Biochemist: What surface does this 75-residue minibinder cover on its target, bacterial D,D-heptose 1,7-bisphosphate phosphatase?

The target is: MKVVFVDRDGTLSLEGGYCHPHDFQLAPWAAEGIRLLNQHGLPVIIVTNQTGIAHGRFTVKELLCCFARMIMELSQQNAFLEGMLFQAARDLNLTIRDCFMVGDAGYSDMRAGSAAGCKTVLVLTGWGKSSLLQYREDWANIEPDKIVETFLDAAKWIVSAVPKQLLTTPSSTRIIEL

The starting binder is: FFLGDFEAPKEDFLEVLRLMLDFMEEYGSPRYDKGLRKLEEFIKAVRKKAEYVSSEEMSRIFREIRKALEEGANQ

Here is the predicted structure of the unmutated complex.
Amino acid sequence: MKVVFVDRDGTLSLEGGYCHPHDFQLAPWAAEGIRLLNQHGLPVIIVTNQTGIAHGRFTVKELLCCFARMIMELSQQNAFLEGMLFQAARDLNLTIRDCFMVGDAGYSDMRAGSAAGCKTVLVLTGWGKSSLLQYREDWANIEPDKIVETFLDAAKWIVSAVPKQLLTTPSSTRIIEL
Amino acid sequence: FFLGDFEAPKEDFLEVLRLMLDFMEEYGSPRYDKGLRKLEEFIKAVRKKAEYVSSEEMSRIFREIRKALEEGANQ
Repeated sequence: MKVVFVDRDGTLSLEGGYCHPHDFQLAPWAAEGIRLLNQHGLPVIIVTNQTGIAHGRFTVKELLCCFARMIMELSQQNAFLEGMLFQAARDLNLTIRDCFMVGDAGYSDMRAGSAAGCKTVLVLTGWGKSSLLQYREDWANIEPDKIVETFLDAAKWIVSAVPKQLLTTPSSTRIIEL
Repeated sequence: FFLGDFEAPKEDFLEVLRLMLDFMEEYGSPRYDKGLRKLEEFIKAVRKKAEYVSSEEMSRIFREIRKALEEGANQ
């Protein structure tokens, strides 16, 4: 099963770095990008950084409240998340060669995705530009599979890169399956 | 739904579920009718639990809520 892992801060929002859950705001195109992936049968899982919890910057409750808020806001635009990786470092140790990792940080997101065997997409929102310029040396041995401007552009590239499994027709070959 | 093992105090998780319920009630659309019924059902069930809710249980609940939201969107 192909899954799209997406970093929250700087990828689904405009500002990178450690954003407190109360301050997190979805970028205007985030729901459209998630909906596009949904429509092509690609589940979206948010990767969250637990460093803020470990350093006492925010709590598990605050993360869950943010996640609940995101779920409801996305639902208004018919976009749906498959889940959230609560312990990103441990969760990214899974071998997932047919999956995608989308993020704005070369040192963290691109390294984690490459190490897990994912195809990697760097977005230029958040820390993406600085990752390519000032901080490129920190991850010099890694090349993203694609570099794009925004998460919506990443979603578009991903759906074009996946061999088309025609969702052949649930609407045109309706099965009575009550 | 959640990858990784963790727990949350049940009162914290109840507050999270209440936020979603409040959103659906404030919006007032029939698209949320199934979600509201599921949330009320889960809030009752979580109140009966011990002091903590596992990530596995929270994942099951979120998965059911997502399914209800998707069904409502297609009406």

Structural biologist: It covers the target helix running from V60 to Q76, and the neighbouring loop and strand around F80 to F86. All structures and binding effects here are computed predictions rather than measurements. Each trial mutates the parent, meaning the best binder so far.

Biochemist: Would swapping the parent for R31E/Y32E improve our hit?

Structural biologist: No, a large setback is predicted. The parent's R31 hydrogen-bonds to the target's S75 backbone and N78, while its Y32 rests on target M72 and bonds to S75. The variant cannot be placed reliably. Glutamates probably replace these interactions poorly, though either mutation could be responsible.

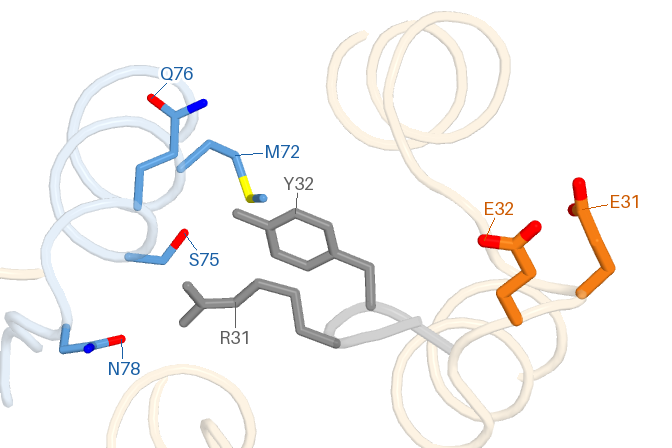
R31E/Y32E overlaid on the parent's pose, with old side chains gray, new ones orange, and target M72, S75, Q76 and N78 blue. These views use one predicted model apiece and draw its polar contacts as dashes; only those that persist from model to model count as bonds in the text.

Biochemist: How does F6M/Y32F affect the favourability of binding?

Structural biologist: It is predicted to be about unchanged, so the parent stays. Methionine keeps the contacts with target V60 and F86; phenylalanine keeps target M72 but loses the S75 hydrogen bond. The binder shifts, bringing its F62 onto target L64 and F67 and breaking its F1 backbone bond to target M84.

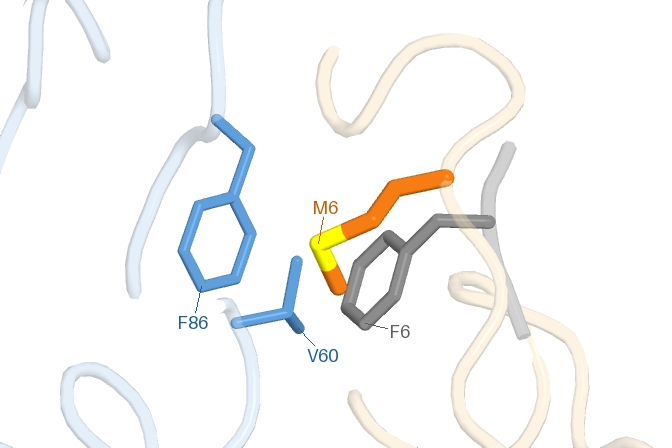
F6M beside target V60 and F86.

Biochemist: Is F2G/F6M favourable or unfavourable?

Structural biologist: Favourable in the predictions, and it becomes the parent. Binder F2 lies against target L64, F67 and M84, whereas glycine only grazes F86. Binder M6 still covers target V60 and F86. The binder shifts, with its F62 reaching target L64 and F67, and its R63 meeting target E82. Removing the ring at position 2 may help it settle, but glycine is not tested alone, and the previous trial shifts similarly without benefit.

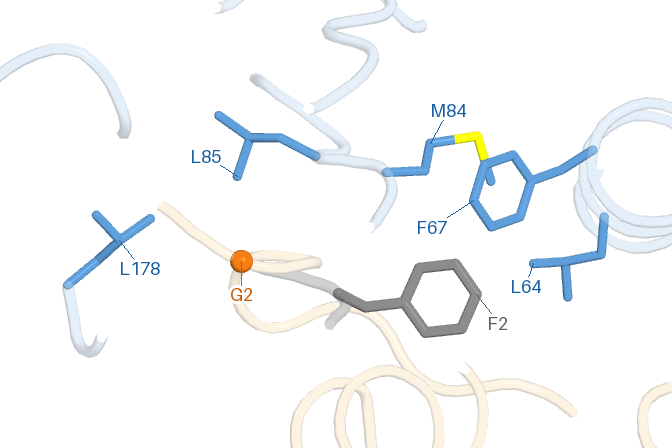
F2G with target L64, F67, M84, L85 and L178.

Biochemist: Would E15R/F23Y be an improvement on this new parent?

Structural biologist: No, a predicted setback. Tyrosine keeps the ring's contacts with target M72 and Q76 and adds a hydrogen bond to Q76. Arginine, however, replaces a salt bridge to target K61 with a nearby like charge, a plausible source of repulsion.

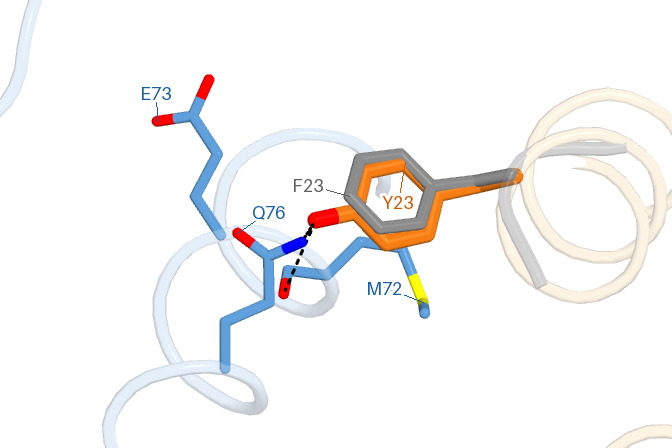
F23Y near target M72, E73 and Q76.

Biochemist: What happens to binding with G2E/E70D?

Structural biologist: Its computed favourability goes down. Binder position 2 trades a glancing contact with target F86 for one with L85, and the shorter aspartate still reaches target F80. Binder R63 leaves target E82, but these small differences do not clearly explain the decline.

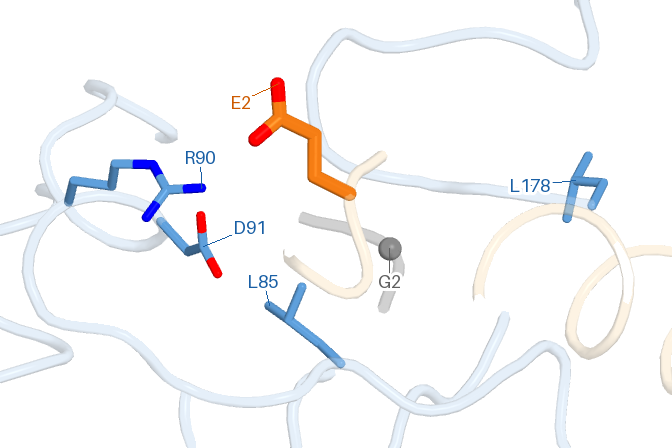
G2E with target L85, R90, D91 and L178.

Biochemist: Does R31K/A50P help or hurt?

Structural biologist: Neither; it looks neutral in the model. Lysine keeps the bond to the target's S75 backbone but not to N78, suggesting that the latter is dispensable. Binder position 50, in a loop, makes no lasting target contact either way.

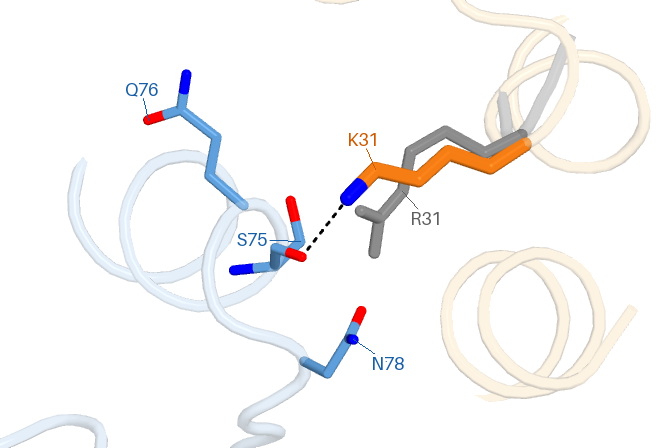
R31K beside target S75, Q76 and N78.

Biochemist: Would D5R/L69N give us a better hit?

Structural biologist: No, the prediction is far worse. In the parent, D5 has no stable target partner, while L69 sits against target M72 and F80. No dependable pose emerges for the variant. Putting a polar amide against those hydrophobic side chains is the likelier problem.

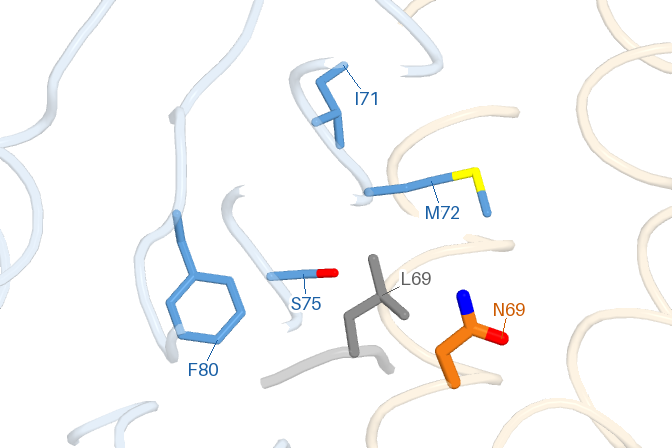
L69N with target I71, M72, S75 and F80.

Biochemist: How does binding respond to F1I/E15D?

Structural biologist: It is essentially unaffected, as modelled. Binder F1 contacts the target's F5, L85, L92 and L94, whereas isoleucine merely brushes target Q87. Aspartate preserves the salt bridge to target K61, and binder D12 forms one too, possibly offsetting the lost packing.

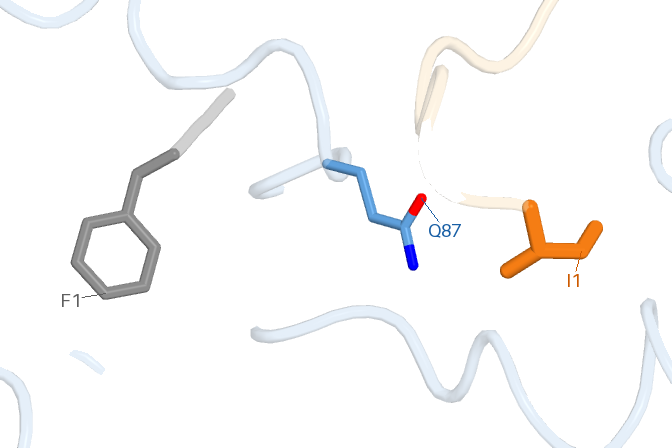
F1I near target Q87, with the parent overlaid on the new pose.

Biochemist: Is F23Y/R31P favourable for binding?

Structural biologist: It is predicted to be unfavourable. Tyrosine again adds a bond to target Q76, but proline loses arginine's bonds to target S75 and N78. Proline cannot donate hydrogen bonds and may also disturb the binder's second helix. Since both F23Y variants fall behind, tyrosine could share the blame.

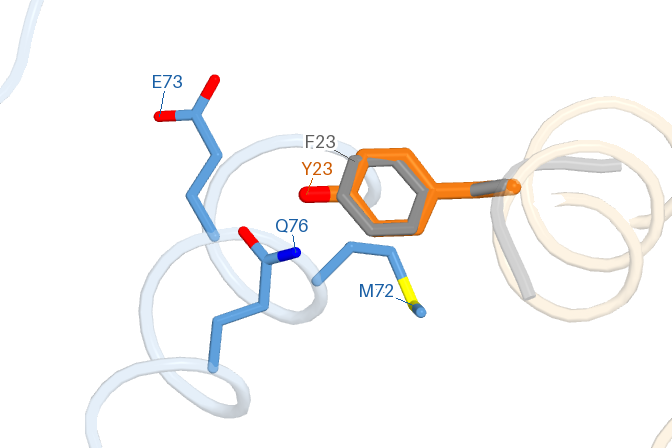
F23Y against target M72, E73 and Q76.

Biochemist: Would replacing the parent with V16K/L19W move us forward?

Structural biologist: No, a major computed setback. The parent's V16 and L19, on its first helix, touch target L64 and C65 respectively. The variant's placement is uncertain, but a charge and a bulky ring may fit poorly on this nonpolar patch.

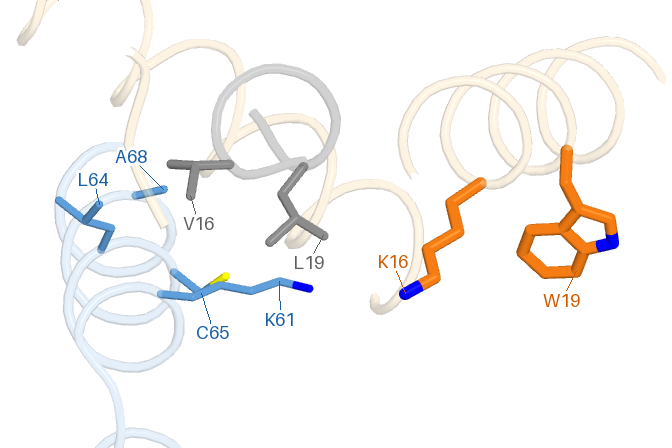
V16K/L19W overlaid on the parent's pose, with target K61, L64, C65 and A68.

Biochemist: What does G2T/L69N do to the favourability of binding?

Structural biologist: It drops sharply in the prediction. Threonine loses glycine's faint contact with target F86. Asparagine leaves target F80 and scarcely reaches M72, while binder M20 loses target I71. Both L69N variants fare very poorly, which points to a need for hydrophobic packing there without isolating it.

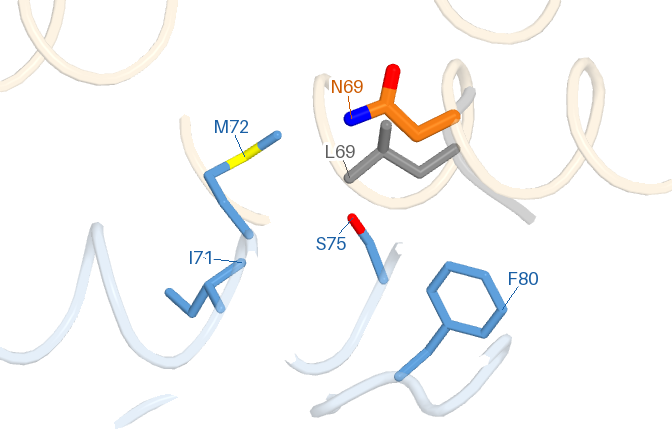
L69N among target I71, M72, S75 and F80.

Biochemist: And R31V/R63Y, favourable or unfavourable?

Structural biologist: Unfavourable, by prediction. Valine gives up the bonds to target S75 and N78. Tyrosine only skims target E82 and I175, where arginine leans on E82. The binder also loses its Y32 bond to target S75 and its L69 contact with target F80. As with proline, lacking a long hydrogen-bond donor at position 31 may matter.

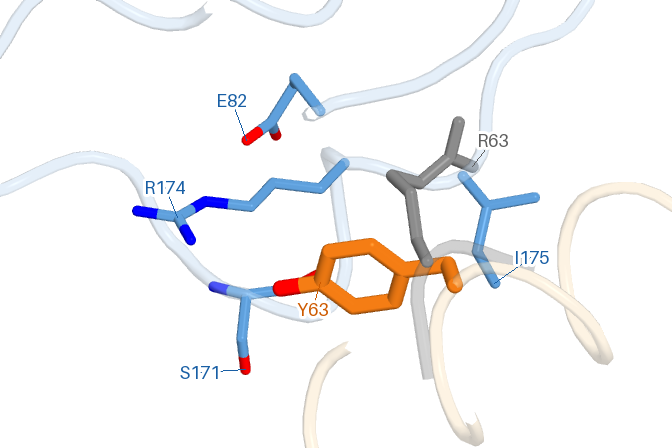
R63Y near target E82, S171, R174 and I175.

Biochemist: Would switching to L3Y/R66V improve our hit?

Structural biologist: Yes, a predicted improvement, and it becomes the parent. Binder position 3 keeps target L85 and exchanges F86 for Q87. At position 66, valine gives up target L81 and the E82 salt bridge, keeps F80 and gains I71. Binder V16 also reaches target C65. A compact hydrophobe may suit the target's I71 and F80 better than arginine does, but either mutation could supply the gain.

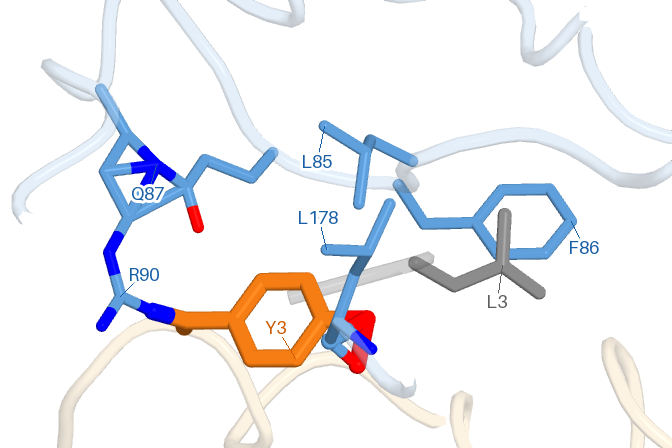
L3Y with target L85, F86, Q87, R90 and L178, the previous parent overlaid on the new pose.

Biochemist: How is binding affected by Y27F/F62Q?

Structural biologist: Its predicted favourability falls steeply. Phenylalanine still touches target Q76 but lacks the hydroxyl that bonds to it. Binder F62 spans target L64, F67, I71 and F86, while glutamine retains only F67. Losing that hydrophobic cover probably matters most, though the effects are not separated.

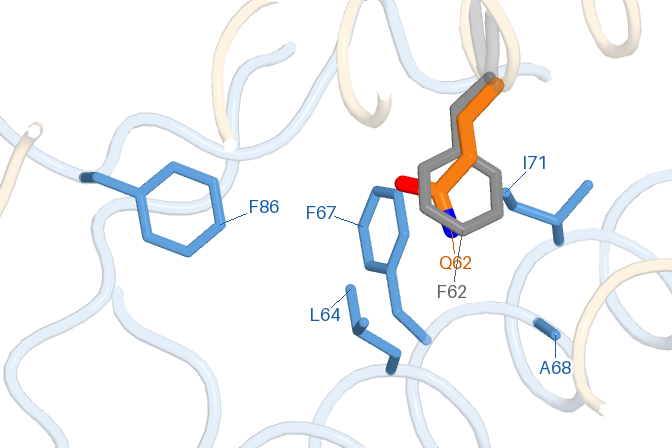
F62Q facing target L64, F67, A68, I71 and F86.

Biochemist: Does D5N/E15D favour or disfavour binding?

Structural biologist: Neither; the prediction is about level, so the parent stays. Binder position 5 still has no steady partner, and aspartate again maintains the salt bridge to target K61, suggesting that charge matters more than length.

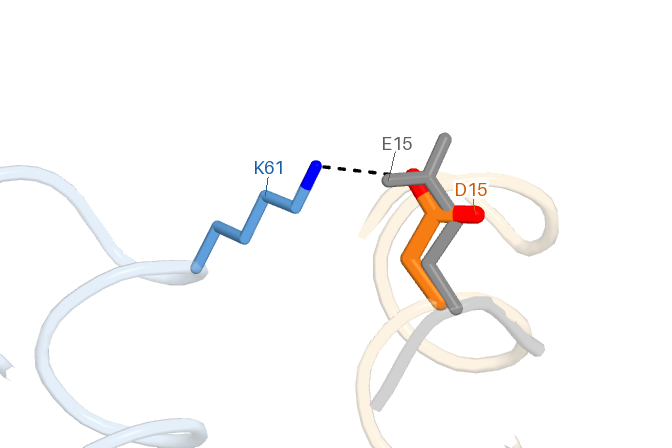
E15D beside target K61.

Biochemist: Which design is best overall, and what does this target want?

Structural biologist: The best carries F2G/L3Y/F6M/R66V. It is predicted to bind better than the start, with a confidently modelled interface.

Its sequence is: FGYGDMEAPKEDFLEVLRLMLDFMEEYGSPRYDKGLRKLEEFIKAVRKKAEYVSSEEMSRIFREIVKALEEGANQ

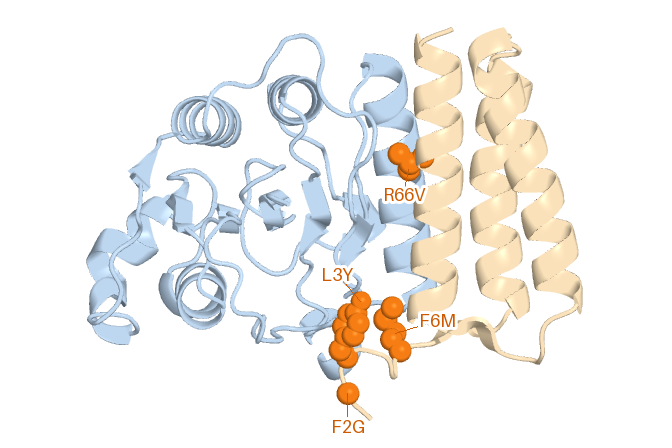
The final complex, target pale blue and binder pale orange, with side chains that differ from the start as orange spheres.

The predictions favour a hydrophobic centre, although paired mutations leave individual roles inferred. The binder's aromatic F62 covers target L64, F67, I71 and F86; its aliphatic V16 and L19 meet target L64 and C65; and its M20 and L69 rest on target M72. The improved designs pair glycine at binder position 2 with methionine at 6, and tyrosine at 3 with valine at 66.

Around that centre, the predictions favour an acid at binder position 15 for target K61, arginine or lysine at 31 for the target's S75 backbone, and possibly tyrosine at 27 for target Q76. They argue against polar replacements at binder positions 62 and 69, charge at 16 combined with bulk at 19, a positive charge at 15, and glutamate, proline or valine at 31.